Designing a minibinder for a Variovorax cupin

The target is a cupin domain-containing protein from Variovorax.

Target sequence: MRDLLSSARASRDEPLFRVPAFGLTARVRVGLLGPDLGLPTVVETSHAEGGGPPLYRRAAAEVFEIITGRYLFEVEGKRFIARRGDLVSVPGGAARAFVNVTGTPARQQVFIQPAFDANAFFDELCVACRAGAPAAELEDFGRRWGIVYLGPPLRPRDSEVPGGLD

Starting binder: MLTKEEKEEQKKILIRAVKAFVIANFKGPKDLPFQIRLDDDDIVISVPNKKITLSEEEKKELKKKKDEAVEKVIEAFEK

Modelled complex:
């Protein structure tokens, strides 16, 4: 029996992955438990102000639960604000990006199906996004993990930043 | 090997995750994003520029699907 849960160590001691290029800190809460179980992967993420990924597409469906702060999302060209208590459901294959528009760090819990080896994923993402890495490394990382990067990170419009009503 | 406390925490997290996916797949367009605002006993599903309200029959079916998904998580941790 492989002990994937033991290699993750107690949830209190789970490693943090840091990807400064995205302003991202991530923790894998539930990785890949077993291929037959059909249970999702769960990741907790935090983003510094203005942090977020480049625009991307992946086959996996993602549901983002906003824990603190506010995020601007763009999904298939549609832009909207999600805030604490919202779930954002992004179907597989949709182009998506998001950015923290709070004046402080913001947090999400992300539910992803089908499940995948999120620890290996974040290890490789950290390498691909290290300081000085060529852009091709992120694209190669994407090909290995079924992600296509489509464009730059979101830039909020003035009406979308902190200080507005939303 | 996870401790008993760690297994319980993972079970709670997974129960929340499977409920979220059941809700997302129930009435949301599968090819479009939507927002769901959760509060205690009410679930508001929003697609851009449209609010969806469930009938009593749809609420019962959603509850049944959520309960079934939760049972699968419980079974995975009881074995």
């Amino acid at each position: 029996m492989r002990d994937l849960l033991s290699s993750a160590r107690a949830s209190r001691d789970e490693p943090l992955f840091r990807v400064p290029a995205f302003g991202l800190t991530a923790r894998v809460r539930v990785g890949l438990l077993g291929p037959d179980l059909g249970l999702p992967t769960v990741v907790e993420t935090s983003h510094a102000e203005g942090g977020g990924p480049p625009l991307y597409r992946r086959a996996a469906a993602e549901v983002f639960e906003i824990i603190t702060g506010r995020y601007l999302f763009e999904v298939e060209g549609k832009r909207f604000i999600a805030r604490r208590g919202d779930l954002v459901s992004v179907p597989g294959g949709a182009a998506r990006a998001f950015v923290n528009v709070t004046g402080t760090p913001a947090r999400q819990q992300v539910f992803i199906q089908p499940a995948f080896d999120a620890n290996a994923f974040f290890d490789e993402l950290c390498v691909a996004c290290r300081a000085g890495a060529p852009a091709a490394e992120l694209e190669d990382f994407g090909r290995r993990w079924g992600i296509v990067y489509l464009g730059p990170p979101l830039r909020p419009r003035d009406s979308e930043v902190p200080g507005g009503l939303d | 090997m996870l401790t008993k406390e760690e297994k319980e925490e993972q079970k709670k997290i997974l129960i929340r995750a499977v409920k979220a996916f059941v809700i997302a797949n129930f009435k949301g367009p599968k090819d479009l994003p939507f927002q769901i605002r959760l509060d205690d006993d009410d679930i508001v599903i929003s697609v851009p520029n449209k609010k969806i309200t469930l009938s009593e029959e749809e609420k019962k079916e959603l509850k049944k699907k959520k309960d079934e998904a939760v049972e699968k998580v419980i079974e995975a941790f009881e074995k």

Every structure here is model-generated, and every effect on binding is predicted from those structures rather than measured.

Q: With the starting binder as the reference, what do the substitutions D31P+F34K+A76S do?

A: The candidate ranks about the same. Binder position 34 stops packing against target Ser89 but keeps their backbone hydrogen bond, which needs no particular side chain. Binder Ser76 loosens a contact with target Leu37, and position 31 still only grazes target Pro91.

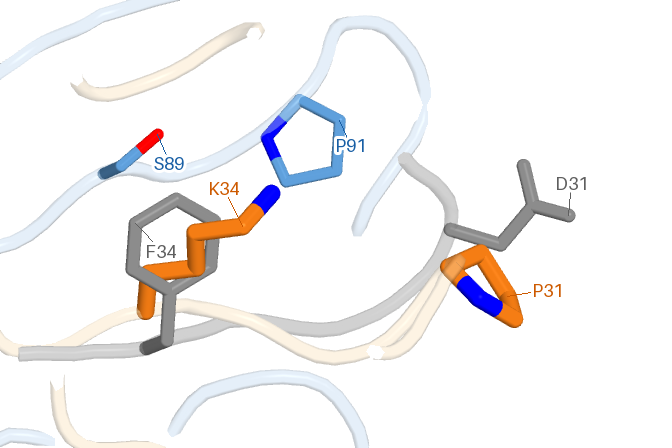
F34K and D31P, with old side chains gray, new ones orange, and target Ser89 and Pro91 blue. In every panel, a dashed line is a polar contact in that particular model; only those that persist from model to model count as bonds in the text.

Q: How does Q10I+L14Y+F77M fare?

A: It ranks lower. Isoleucine cannot make binder Gln10's hydrogen bond to the target's Arg29 backbone, and binder positions 14 and 18 both lose target Pro40, perhaps because tyrosine is too bulky here. Binder position 77 makes no lasting contact either way.

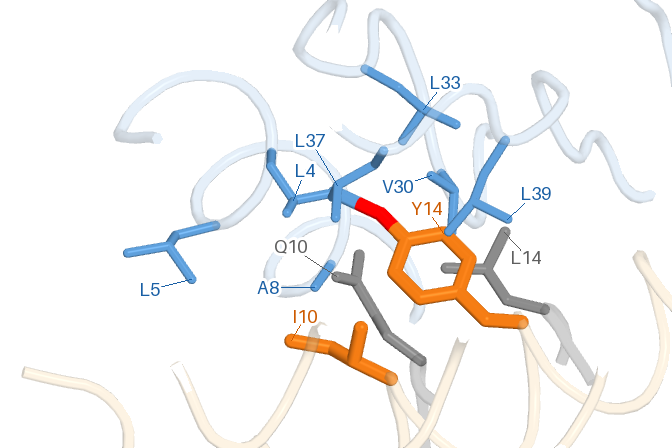
L14Y and Q10I near target Ala8, Val30, Leu33 and Leu39.

Q: What happens with F21P+R37E?

A: This candidate ranks far lower, and its placement on the target is uncertain. Binder Phe21 had filled a largely hydrophobic patch including target Pro40, Val63 and Phe111, while binder Arg37 paired with target Asp86. Proline removes the ring and may disrupt the first helix, and glutamate reverses the charge. Either could be responsible.

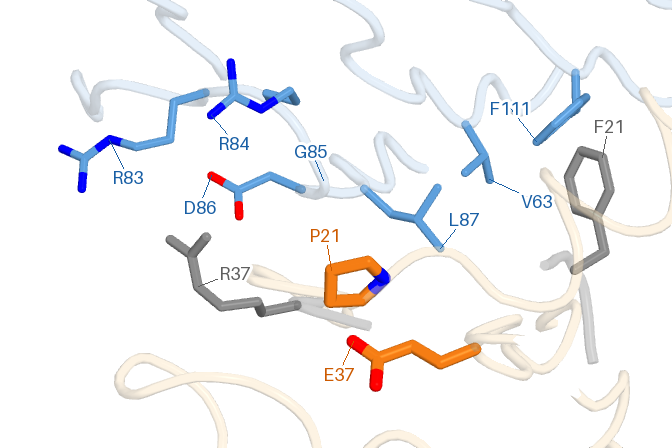
F21P and R37E laid onto the reference pose, with target Val63, Asp86 and Phe111.

Q: What about L2E+L14M?

A: The ranking hardly moves. Binder Met14 touches target Val30, Leu39 and Pro40 just as leucine does, so a flexible hydrophobic chain appears acceptable. Binder position 2 gives up only a faint contact.

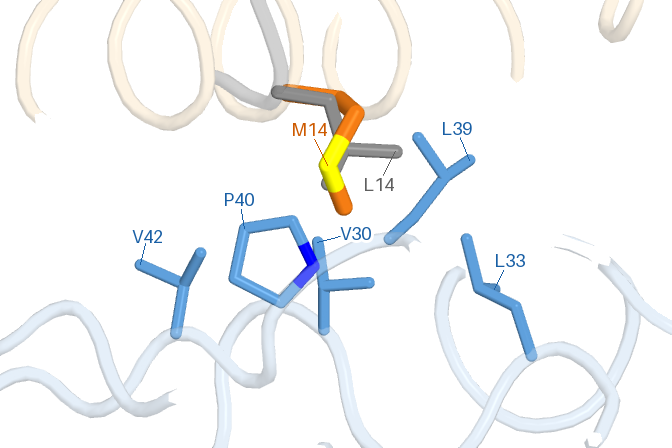
L14M among target Val30, Leu39 and Pro40.

Q: Where does L32K+F34S land?

A: Roughly level with the reference. Binder Ser34 keeps the backbone bond to target Ser89, again suggesting that the ring is dispensable, and binder Lys32 merely brushes the surface.

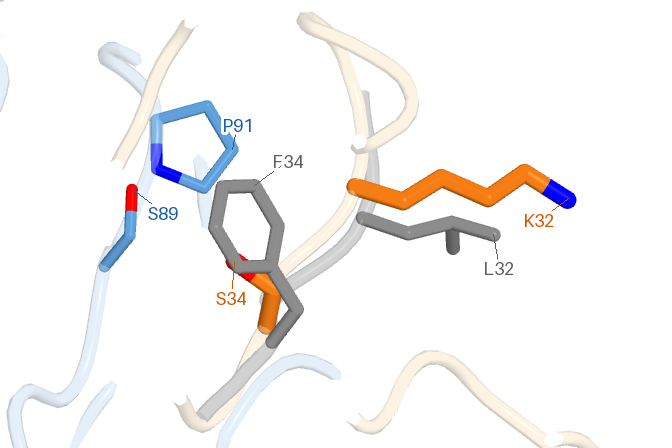
F34S and L32K beside target Ser89 and Pro91.

Q: How does I13L+A17M+Q35F compare?

A: It ranks lower. Binder Phe35 still lies against target Phe80 but loses glutamine's hydrogen bond to the target's Ile81 backbone. Binder Met17 reaches more of the target, yet its helix neighbours 13, 14, 18 and 20 lose contacts, as though the larger side chain props the helix away. No substitution is isolated as the cause.

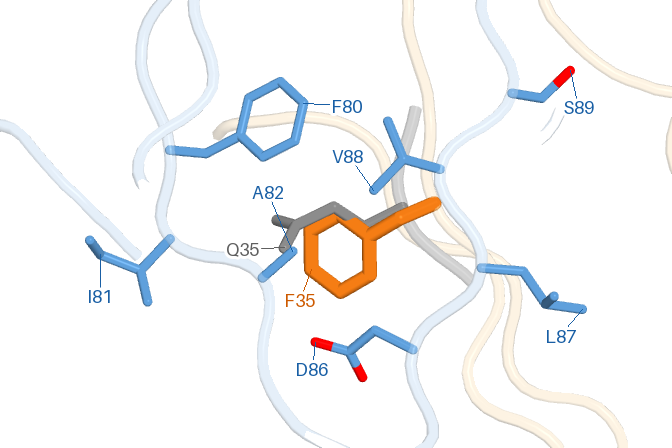
Q35F with target Phe80, Ile81, Asp86 and Val88.

Q: What comes of F34Y+Q35S+R37H?

A: The rank is essentially unchanged. Binder Tyr34 behaves like phenylalanine, but Ser35 and His37 give up the hydrogen bond to target Ile81 and the salt bridge to target Asp86. Binder Phe77 newly meets target Leu33, though the contacts do not clearly explain why the losses cost so little.

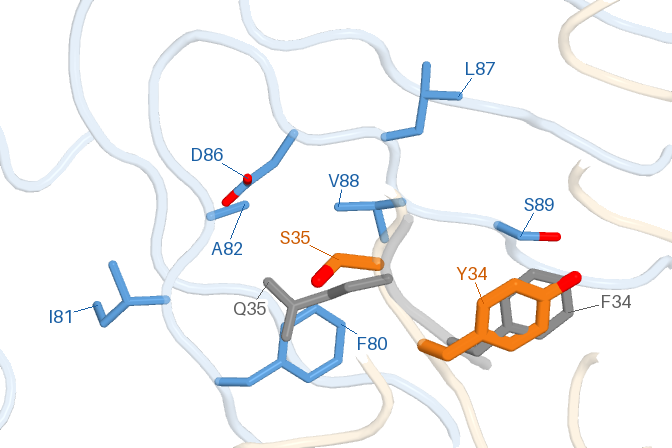
Q35S and F34Y near target Phe80, Ile81 and Ser89.

Q: What is the effect of I13L+K30Y?

A: The candidate ranks higher and becomes the reference. Binder Leu13 rests against target Arg29, Val30 and Val42, as isoleucine did, while Tyr30, in a binder loop, has no stable contact. Leucine may suit the helix better, but the contacts do not account for the gain, and neither substitution is tested alone.

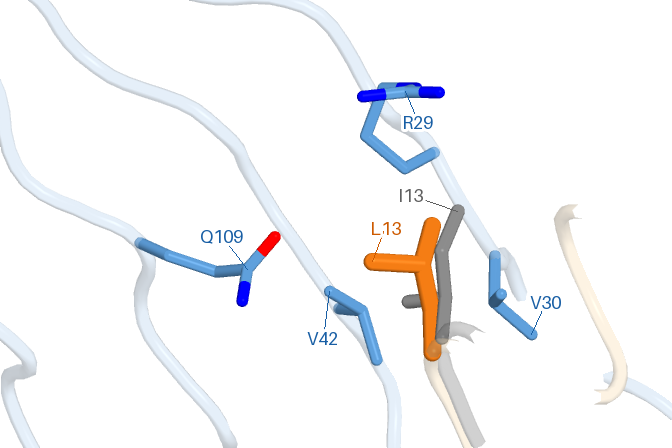
I13L beside target Arg29, Val30, Val42 and Gln109.

Q: Against this reference, how does L14I+R16M+K72I do?

A: It ranks lower, and the binder sits differently. Its Ile14 leaves the hydrophobic surface that leucine covers, and uncharged Met16 cannot keep the salt bridge to target Glu65. New contacts from binder Ile72 to target Arg2 and Leu5 apparently do not compensate.

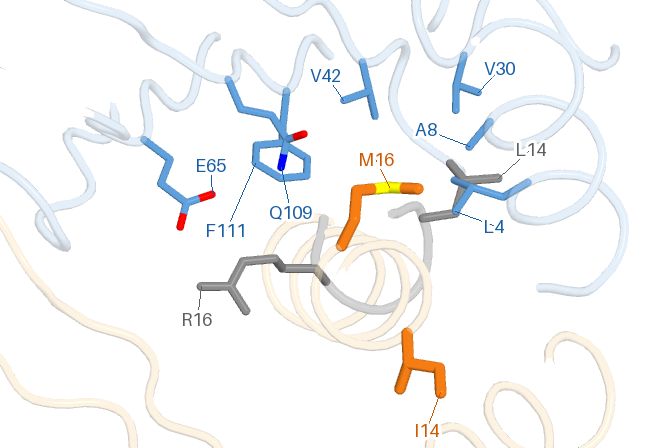
R16M and L14I with target Val30, Val42, Glu65 and Phe111.

Q: And Q10F+F34V+I43E?

A: This one ranks lower. Binder Phe10 trades the hydrogen bond to target Arg29 for packing against target Ala8 and Leu33, while binder Leu14 and Val18 lose target Pro40. The ring may nudge the helix aside. Binder Val34 also loses its packing, and Glu43, away from the interface, could affect the fold.

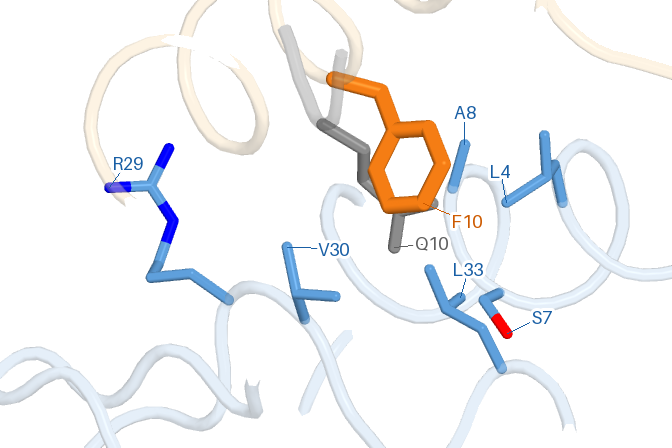
Q10F near target Ala8, Arg29, Val30 and Leu33.

Q: What does R16F+L32S+K72M do?

A: The candidate ranks far lower and adopts another pose. Binder Phe16 cannot pair with target Glu65 and instead lies among residues including target Leu4, Val30 and Val42. The missing charge pair is a plausible cause, although binder Ser32 also loosens its contact with target Phe80, and binder Met72 meets target Met1.

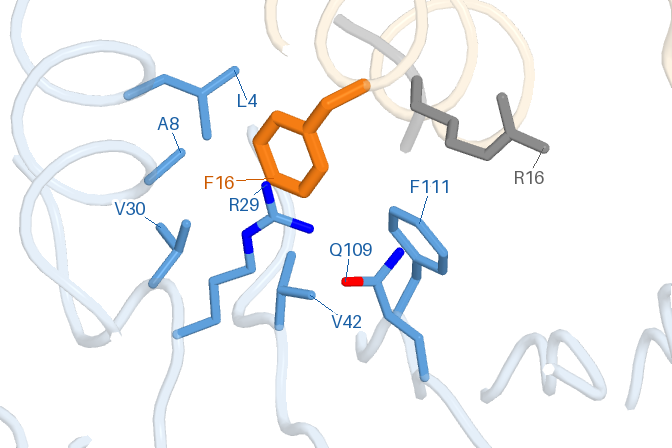
R16F among target Leu4, Arg29, Val30 and Val42.

Q: How does A76L+K79Q turn out?

A: It ranks about even with the reference. Binder Leu76 reaches target Leu39, and binder Gln79 skims target Met1. Extra packing at this end of the second helix seems to matter little.

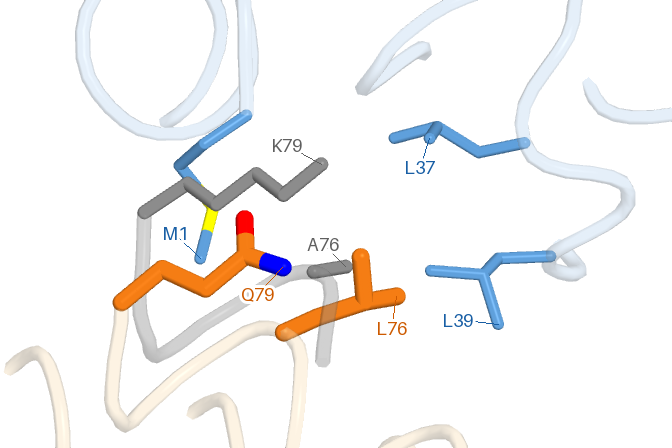
A76L and K79Q beside target Met1, Leu37 and Leu39.

Q: What follows from R16H+K72S?

A: The candidate ranks lower. Binder His16 still touches target Phe111 and hydrogen bonds to target Glu65, but the salt bridge is gone. Since binder position 72 has no lasting contact before or after, the likelier explanation is that short, mostly neutral histidine cannot replace arginine's charge.

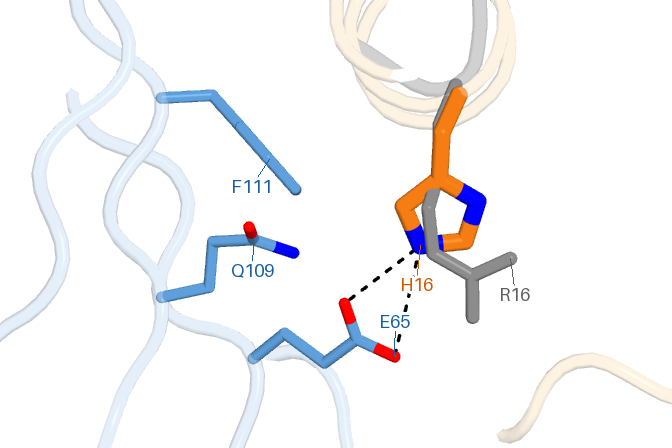
R16H with target Glu65, Gln109 and Phe111.

Q: How does L32K+L38F+V47Y fare?

A: It ranks far higher and becomes the reference. Binder Phe38 packs against target Leu87, where leucine had no steady contact in the previous reference. Binder position 32 shifts from target Phe80 to Pro91, binder Phe34 moves its ring onto target Lys78 and Phe80, and binder Arg37 settles against target Arg83. Added hydrophobic cover may seat the strand better. L32K brought no gain earlier alongside F34S, but no substitution is isolated, and binder Tyr47 could act through the fold without touching the target.

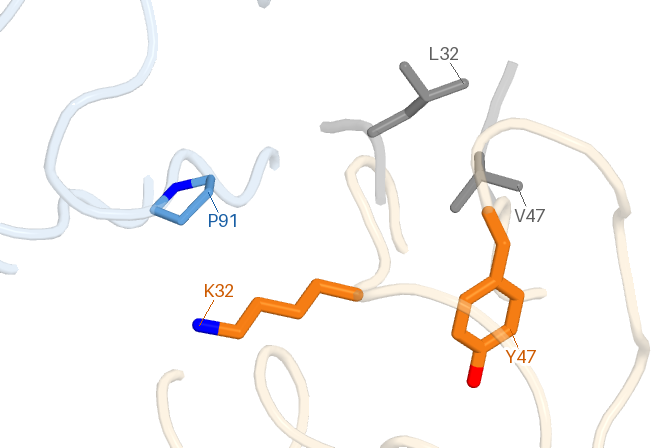
L32K and V47Y with target Pro91, the old binder laid onto the new pose.

Q: What happens with Q10I+Q35L?

A: The rank stays about the same. Both binder glutamines lose their hydrogen bonds, but the replacements still touch target Val30 and Phe80, respectively. New packing on target Leu5 and Leu33, and a salt bridge from binder Asp39 to target Arg83, may offset the loss.

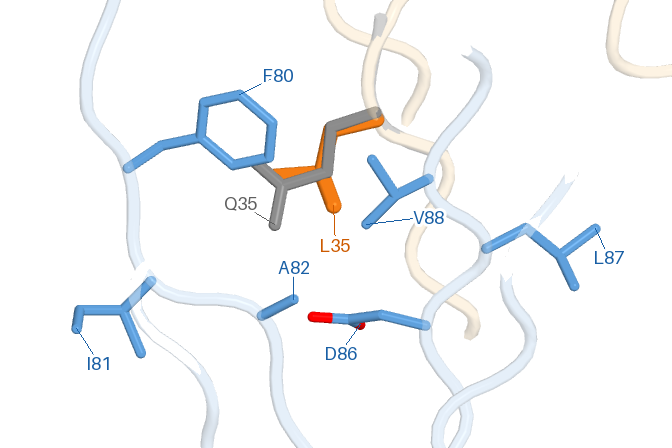
Q35L near target Phe80, Ile81 and Asp86.

Q: Where does Q10I+F34S land?

A: It roughly ties with the reference. Binder Ser34 loses target Lys78 and Phe80 but keeps its backbone bond to target Ser89, and binder Ile10 stays on target Val30. With Q10I tolerated again, L14Y looks the likelier cause of the drop with Q10I+L14Y+F77M, although the reference has changed since.

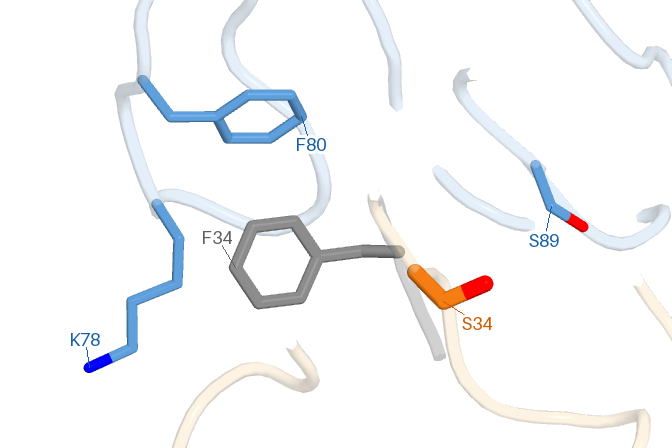
F34S beside target Lys78, Phe80 and Ser89.

The best design overall carries I13L+K30Y+L32K+L38F+V47Y and ranks far higher than the start.

Final binder: MLTKEEKEEQKKLLIRAVKAFVIANFKGPYDKPFQIRFDDDDIVISYPNKKITLSEEEKKELKKKKDEAVEKVIEAFEK

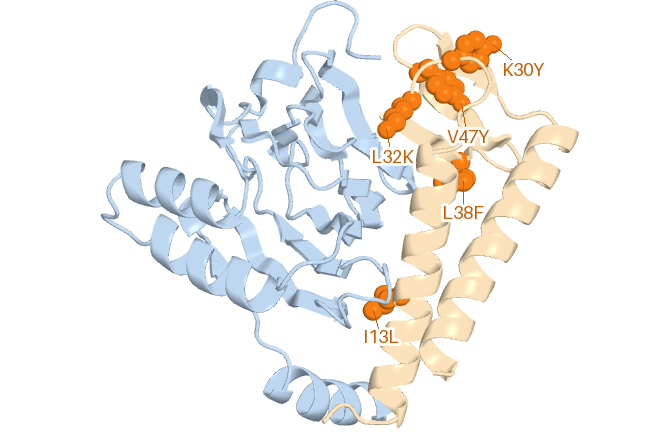
The final complex, with the target pale blue, the binder pale orange and the side chains that differ from the start as orange spheres.

The predictions favor a binder that lays a helix across target Val30, Pro40, Val42 and Phe111 and pairs a strand with the backbone at target Leu87 and Ser89. On the binder's helix, they favor leucine at 13, leucine or methionine at 14, a small residue at 17 and phenylalanine at 21, with Arg16 placed to meet target Glu65. On its strand, the best design covers target Leu87 with Ile36 and Phe38, while position 34 seems to contribute mainly through its backbone. Binder positions 10, 35 and 37 can give up their polar bonds in some combinations.

Because the substitutions come in groups, the cautions are inferences: avoid removing the positive charge at binder position 16, combining proline at 21 with a negative charge at 37, or adding bulk at 10, 14 or 17 that draws positions 14 and 18 away from target Pro40.